# A nanobody against an archaeal thioredoxin-like fold protein

The surface covered by this nanobody, on an archaeal thioredoxin-like fold domain-containing protein, consisted of a short helix and its neighboring loops, with exposed hydrophobic side chains bordered by charged ones. No binding was measured; all structures and outcomes here were computed.

Target sequence: MILKLFIKKDCPKYPAAKALIKHVENRIKTDILDMDTVEGLSEALYYDAIASSIIILDHDKNIVGRFIDDMPSVEELNKLAK

Starting nanobody: QVQLVETGGGSVQAGDSLTLSCAASERHLKVAAMGWYRQVPGKEREPVAALDVEESKENYADSVEGRFTISRDNAKNTMYLRMSSLKPEDTAVYYCAASFLVGGHYTFSYWGQGTQVTVSS

The predicted pose of the binder on its target:
């Protein structure tokens, strides 16, 4: 399972998003995509994540979760990982 | 339903310039974000340039920085990639992609069919 965070570094929600990643990073592969870079914005276009804050992929890279202007709880992430 | 139509590809000499165009079929839709990608056969598709329209922020791959310019014409709903100082290494199929803002919501991304750029030394 991969958690991809699409965000700009000046976003007010960035500190909270980093805290979530720190809580789960030893159990879930995490990927922070800075939408102020060509790589981050291009990947946001690829995953249809221009509006999305967090995208969850399974091991086959299928999208199993999308969180727009919101963050999943640790409980929600644990359910998706099972 | 939106279609992206790419034009401007072709064969040129090293050092030449070329401008790619990507026109959206729905001229009234606002572009939210756009990108240009390229792919050499046998390699992964790579980002070349991307534009966040709301922030007016252009971003470029290191390999094209200072040589390529991404832009848009709001009135025509057309997106461009101006390529200057072309090198044989720029030879690839180029794709455009865009997401639009409709009724305050971002659309899924739309992709062009690709256009070939060939640069001879």
């Amino acid at each position: 399972m991969i958690l991809k965070l699409f965000i700009k570094k000046d976003c007010p929600k960035y500190p909270a998003a980093k805290a979530l990643i720190k809580h789960v990073e030893n159990r879930i592969k995490t990927d922070i995509l800075d939408m102020d870079t060509v790589e981050g914005l291009s990947e946001a276009l690829y995953y249809d994540a221009i509006a999305s804050s967090i995208i969850i992929l399974d091991h086959d890279k299928n999208i199993v979760g999308r969180f727009i202007d919101d963050m999943p709880s640790v409980e929600e992430l644990n359910k998706l990982a099972k | 339903q939106v279609q992206l139509v790419e034009t401007g590809g072709g064969s040129v000499q090293a050092g030449d310039s070329l401008t790619l165009s990507c026109a959206a079929s729905e001229r009234h839709l606002k572009v939210a974000a756009m990108g240009w990608y390229r792919q050499v056969p046998g390699k992964e598709r790579e980002p070349v340039a991307a534009l966040d329209v709301e922030e007016s922020k252009e971003n470029y791959a290191d390999s094209v920085e200072g040589r390529f310019t991404i832009s848009r014409d709001n009135a025509k709903n057309t997106m461009y990639l101006r390529m200057s100082s072309l090198k044989p290494e720029d030879t690839a199929v180029y794709y455009c992609a865009a997401s639009f803002l409709v009724g305050g919501h971002y659309t899924f991304s739309y992709w062009g069919q690709g256009t070939q750029v060939t640069v001879s030394s």

Residues are numbered sequentially along each chain, not by an antibody scheme. The target's helix presented V38, L41, S42 and L45, with K8 and D36 on one side and D48 and I50 on the other. Each step mutated the running best, initially the starting nanobody, and mutations were carried forward only where stated.

## Step 1: F108M

F108M, in CDR3, was predicted to leave binding about the same. The phenylalanine had packed against target D48, whereas methionine only grazed it, suggesting that the ring contributed little.

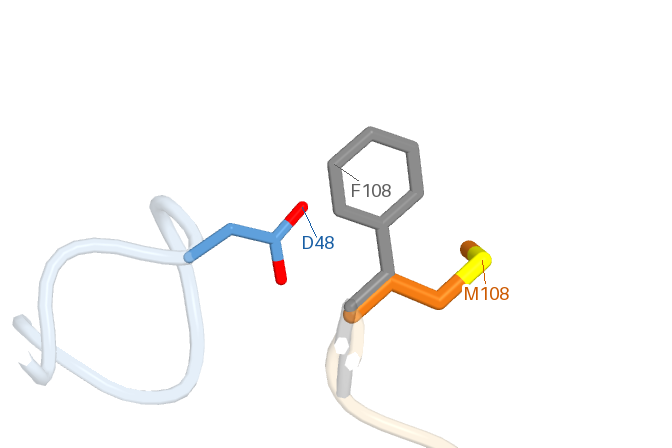
F108M near target D48, with the old side chain in gray, the new one in orange and target residues in blue. Throughout, dashed lines are the polar contacts of just the one model drawn; the text counts only contacts that most of the models share.

## Step 2: Y106I + S109W

Y106I + S109W, both in CDR3, was predicted to destabilize the complex. Y106 had rested on target I50 and A51, while S109 had hydrogen-bonded to target D48 and the backbone of L45. The variant could not be placed reliably on the target, and either mutation might have been responsible.

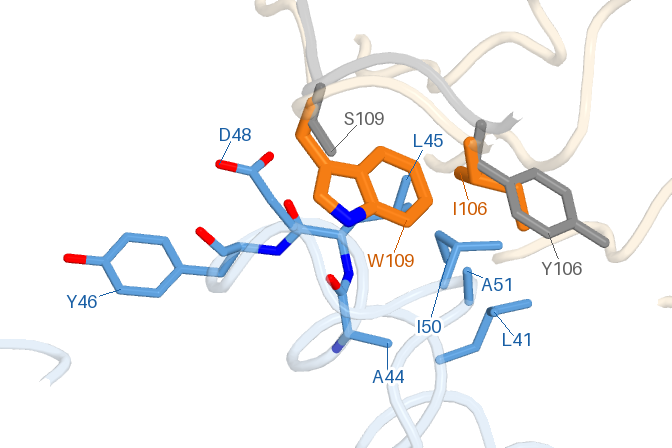
Y106I + S109W superimposed on the earlier pose, near target L45, D48, I50 and A51.

## Step 3: D52G + A98H

D52G + A98H gave a predicted loss. Glycine removed the CDR2 carboxylate that had formed a salt bridge with target K8, and histidine added bulk in CDR3 where alanine had skimmed target L45. Either change could explain why no convincing complex emerged.

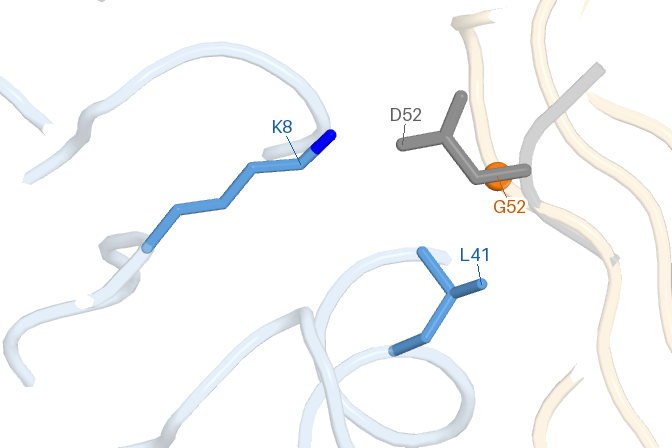
D52G with target K8 and L41.

## Step 4: S109Y

S109Y alone was predicted to weaken binding, leaving the nanobody's position uncertain. Serine had held a small hydroxyl close to the target's L45 backbone and D48. Tyrosine carries its hydroxyl at the far end of a ring, probably too distant to make the same bonds.

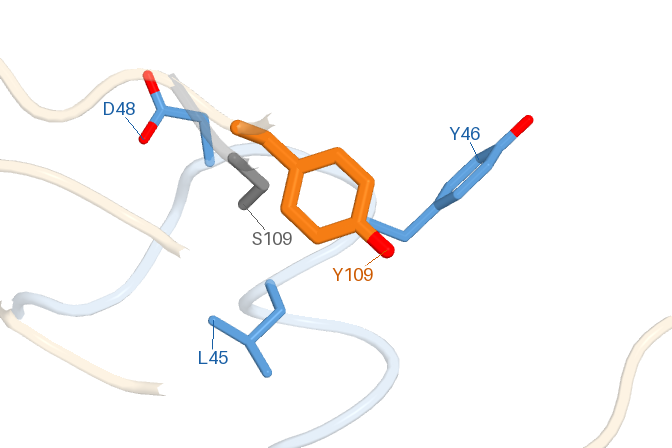
S109Y with target L45, Y46 and D48.

## Step 5: A50Y + K57M + A97I

A predicted loss followed A50Y + K57M + A97I. In CDR2, A50 had contacted target V38 and L41, and K57 had lain against target D36; A97 in CDR3 had brushed target L45. Enlarging both alanines while removing a positive charge left no dependable binding mode, and the effects could not be separated.

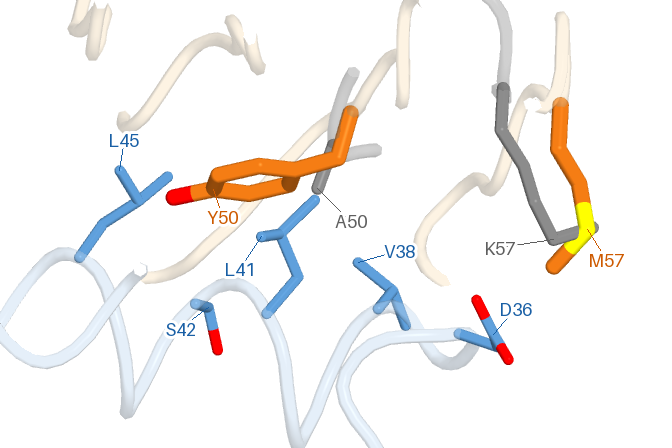
A50Y + K57M with target D36, V38, L41 and L45.

## Step 6: M34Y + S99K

M34Y + S99K made no clear difference to predicted binding. Position 34 in CDR1 stayed marginal to target L45. In CDR3, lysine replaced serine's faint contacts with a salt bridge to target D48 and packing on I50. Other contacts shifted, including loss of the salt bridge between nanobody E55 and target K8, perhaps offsetting the new ones.

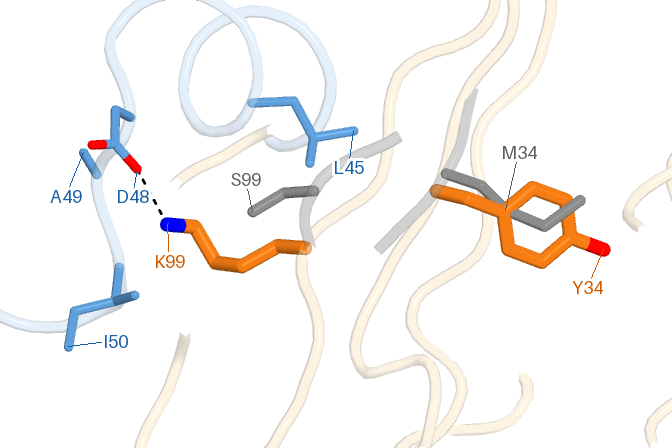
M34Y + S99K with target L45, D48 and I50.

## Step 7: S109M

S109M was predicted to destabilize the complex, and no trustworthy arrangement was found. Methionine is flexible but has no hydroxyl for the target's L45 backbone or D48. Together with S109Y, this suggested that the site needed a short hydrogen-bonding side chain.

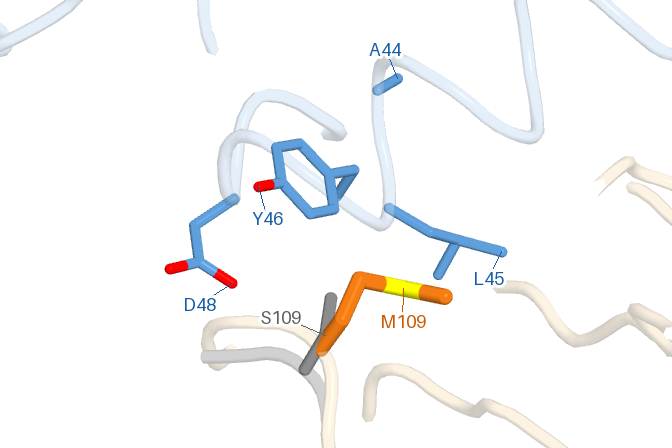
S109M overlaid on the earlier pose, beside target L45 and D48.

## Step 8: G35P + F108L

G35P + F108L was predicted to weaken binding. G35 in CDR1 had lain just within reach of target L45, and F108 against target D48. The variant's placement was unclear. Since position 108 had tolerated methionine, proline's backbone constraint was the likelier cause, though it was not tested alone.

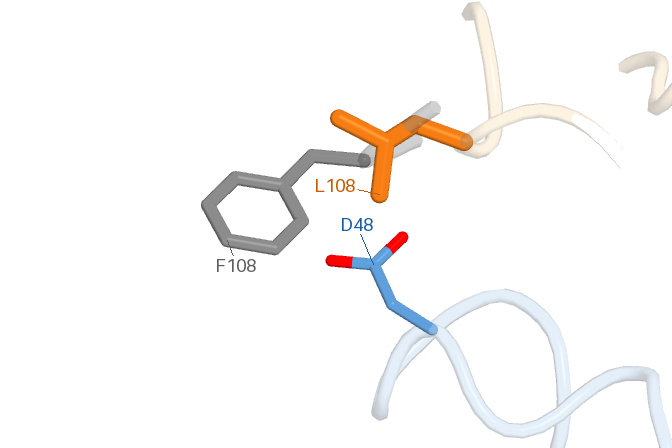
F108L beside target D48.

## Step 9: F108Y + S109M

F108Y + S109M produced a predicted loss, with no well-defined complex. Tyrosine added a hydroxyl to the ring beside target D48, but evidently did not compensate for methionine, which removed the hydroxyl at 109 and had been unfavorable by itself.

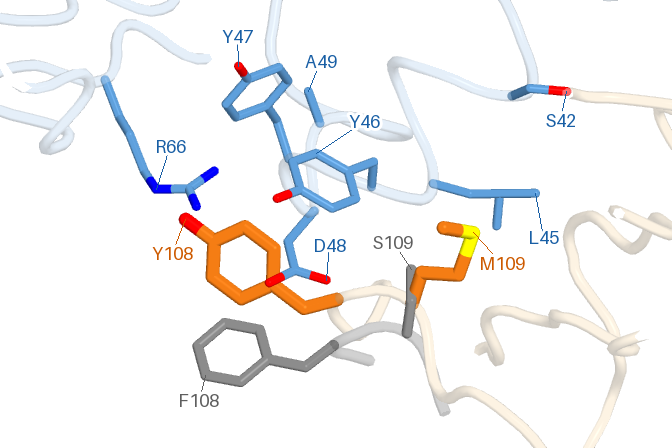
F108Y + S109M superimposed on the earlier pose, near target L45, Y46 and D48.

## Step 10: A33L + S109Y

A33L + S109Y was predicted to destabilize the complex. Leucine enlarged a CDR1 residue that had touched target I50, and the binding mode became uncertain. S109Y had done the same alone, so little could be learned about position 33.

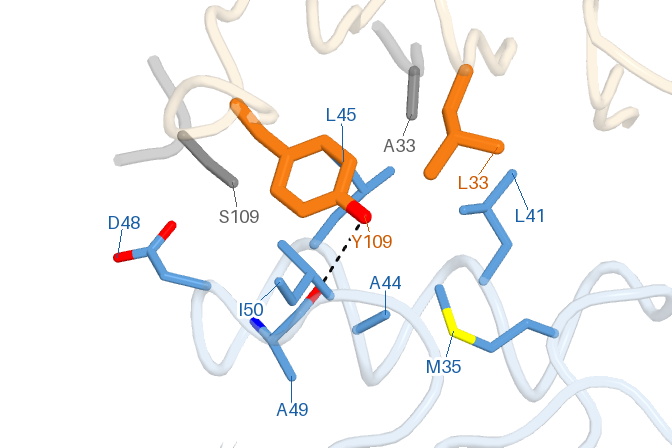
A33L + S109Y with target L45, D48 and I50.

## Step 11: G35K + Y106V

With G35K + Y106V, binding was predicted to weaken. Lysine introduced length and charge near the target's hydrophobic L45, while valine removed the ring that had covered target I50 and A51. Both plausibly hurt, but without a reliable structure neither could be singled out.

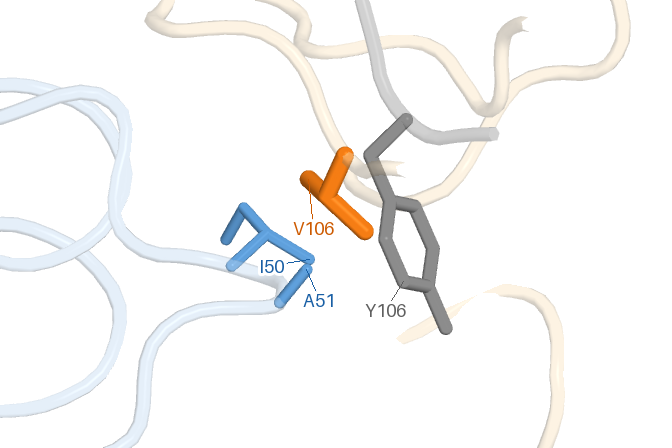
Y106V overlaid on the earlier pose, near target I50 and A51.

## Step 12: S99M + T107Y + S109T

S99M + T107Y + S109T, all in CDR3, was predicted to strengthen binding and became the running best. M99 packed against target D48 and A49, which serine had not done. Y107 reached target I50, whereas threonine had made no lasting contact. T109 kept serine's hydrogen bonds, consistent with their shared short reach and hydroxyl.

Nanobody A33 and Y37 also gained packing on target L45, while Y106 and F108 lost their packing contacts. The gain could not be assigned to any one mutation.

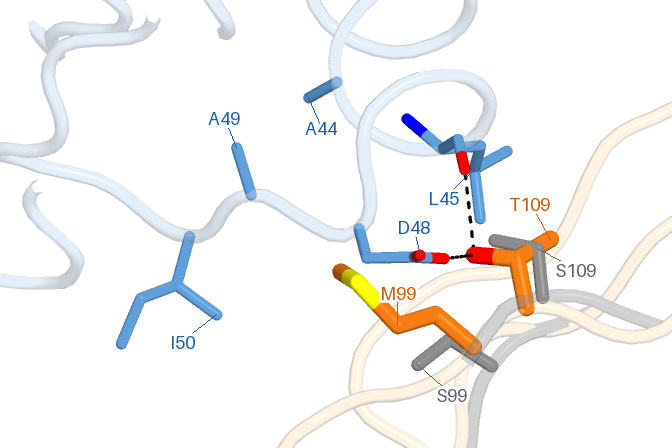
S99M + S109T with target L45, D48, A49 and I50.

## Step 13: K57Y

K57Y caused a large predicted loss. In the running best, K57 had formed a salt bridge with target D36. A neutral, bulky ring could not reproduce that pairing, which may explain why the variant had no credible position on the target.

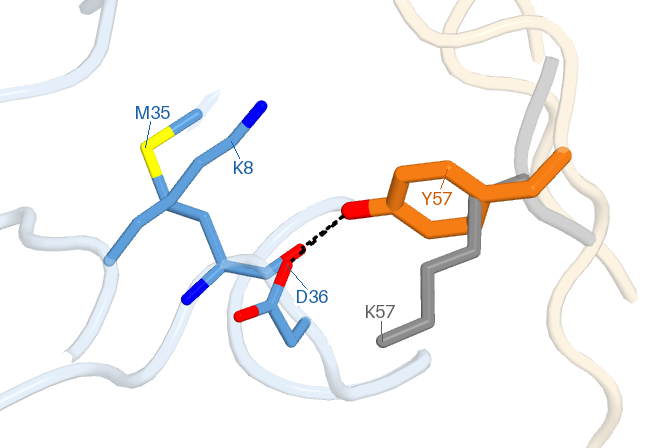
K57Y with target K8, M35 and D36.

## Step 14: G35V + Y107F + T109N

G35V + Y107F + T109N was predicted to destabilize the complex severely. Valine added bulk near target L45, phenylalanine removed the hydroxyl from the ring on target I50, and asparagine replaced threonine's hydrogen-bonding hydroxyl with a longer amide. The resulting structure was too uncertain to show which mattered.

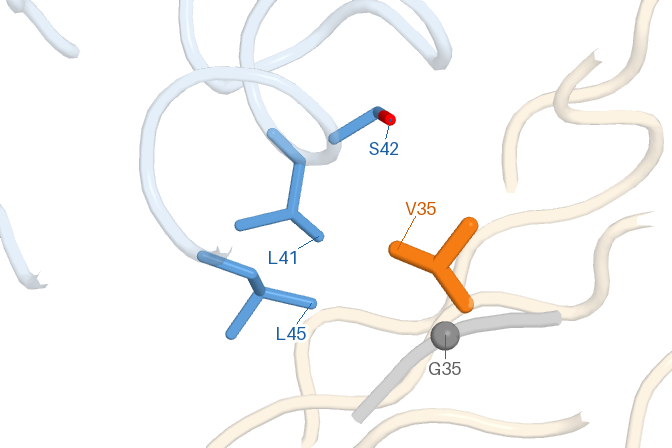
G35V with target L41, S42 and L45.

## Step 15: G35L + K57Y + T109W

G35L + K57Y + T109W was predicted to weaken binding greatly, leaving no dependable complex. K57Y, already damaging alone, removed the charge facing target D36. The other two mutations placed large side chains near target L45, where glycine and threonine had fitted.

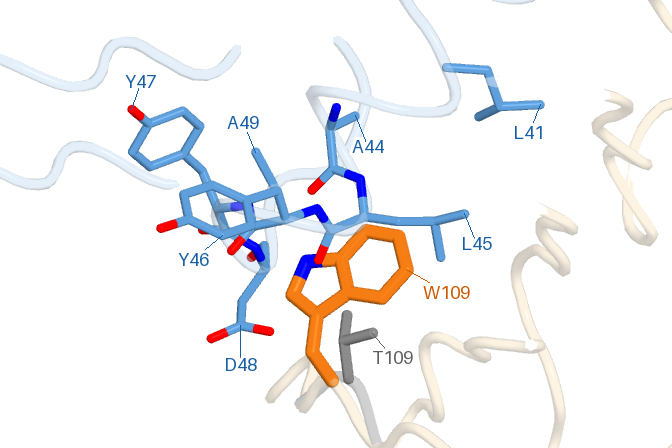
T109W superimposed on the earlier pose, near target L45, Y46 and D48.

## Step 16: E55D + F108K

E55D + F108K gave a predicted gain and became the running best. In CDR2, the shorter aspartate kept the salt bridge to target K8 but lost glutamate's packing against it, and remained near the like-charged target D36. K108, like the phenylalanine before it, scarcely reached target D48. Its positive charge may have suited that acidic neighbor, but the contacts did not explain the gain.

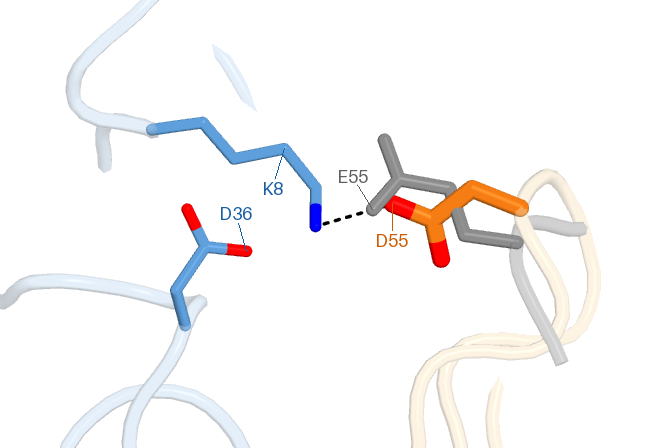
E55D with target K8 and D36.

## Step 17: L51Y + Y107E

A large predicted loss accompanied L51Y + Y107E. L51 in CDR2 had only grazed target L41, while Y107 had packed on target I50. The variant had no clear binding mode. Glutamate seemed ill suited to a hydrophobic contact near the target's acidic D48, although L51Y could also have contributed.

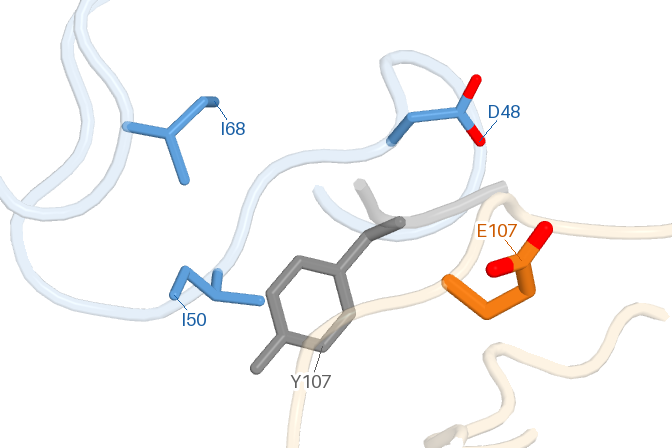
Y107E with target D48, I50 and I68.

## Step 18: A50L

A50L was predicted to stabilize the complex and became the running best. Alanine had by then packed only on target L41; leucine reached V38, L41, S42 and L45, apparently filling space along the helix. In the nanobody framework, Y37 gained a hydrogen bond to target S42, and P47 gained contact with target V38. The rigid tyrosine of step 5 may have fitted less well, though it was never tested alone.

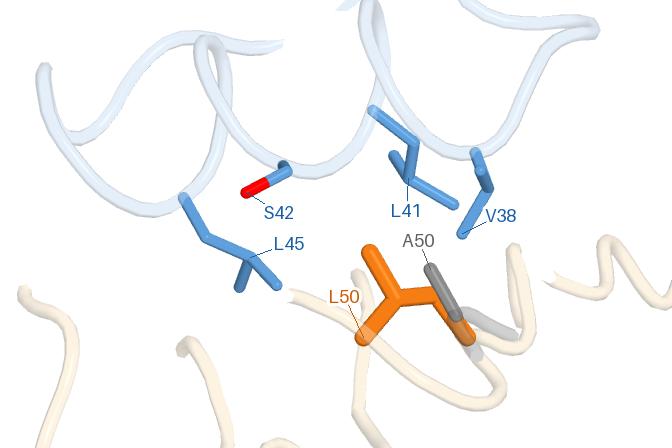
A50L with target V38, L41, S42 and L45.

## Step 19: S56N + H105R

S56N + H105R left predicted binding essentially unchanged. Neither position, in CDR2 and CDR3 respectively, held a steady target contact before or after. Nanobody Y37 and W111 picked up packing on target Y46, without evident benefit.

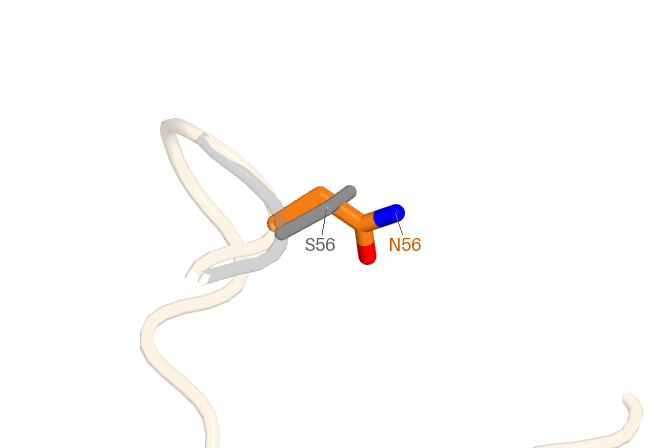
S56N, with no target residue close enough to be drawn.

## What the predictions favored

The best design, from step 18, carried A50L + E55D + S99M + T107Y + F108K + S109T. It was predicted to bind far better than the starting nanobody, with a confidently modelled interface.

Final nanobody: QVQLVETGGGSVQAGDSLTLSCAASERHLKVAAMGWYRQVPGKEREPVALLDVEDSKENYADSVEGRFTISRDNAKNTMYLRMSSLKPEDTAVYYCAAMFLVGGHYYKTYWGQGTQVTVSS

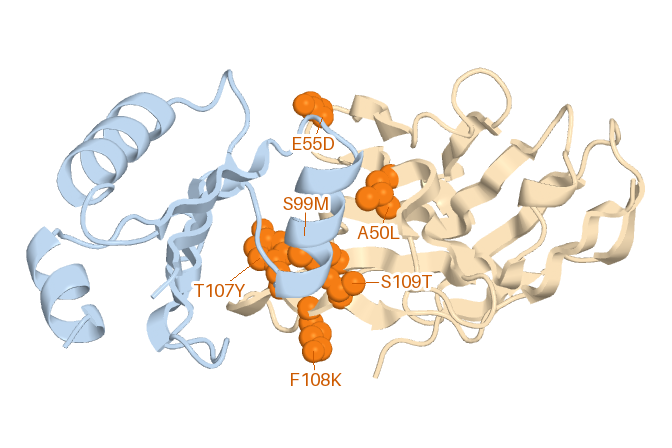
The final complex, with the target in pale blue, the nanobody in pale orange and side chains that differ from the start as orange spheres.

The predictions favored hydrophobic coverage of the target's helix, with leucine at nanobody position 50 supported by A33, Y37 and P47. Nanobody M99 extended this coverage across target L45, D48 and A49, and Y107 covered target I50 and I68. At nanobody position 109, they favored serine or threonine, hydrogen-bonded to target D48 and the L45 backbone.

Complementary charges lined the edges. Nanobody D52 and D55 paired with target K8, K57 lay against target D36, and K108 formed a salt bridge with target D48 in the final model.

The clearest changes to avoid were large side chains at nanobody position 109 and tyrosine in place of K57. Replacing nanobody G35, D52 or Y107 also accompanied predicted losses, but always alongside other mutations, so those warnings were less certain.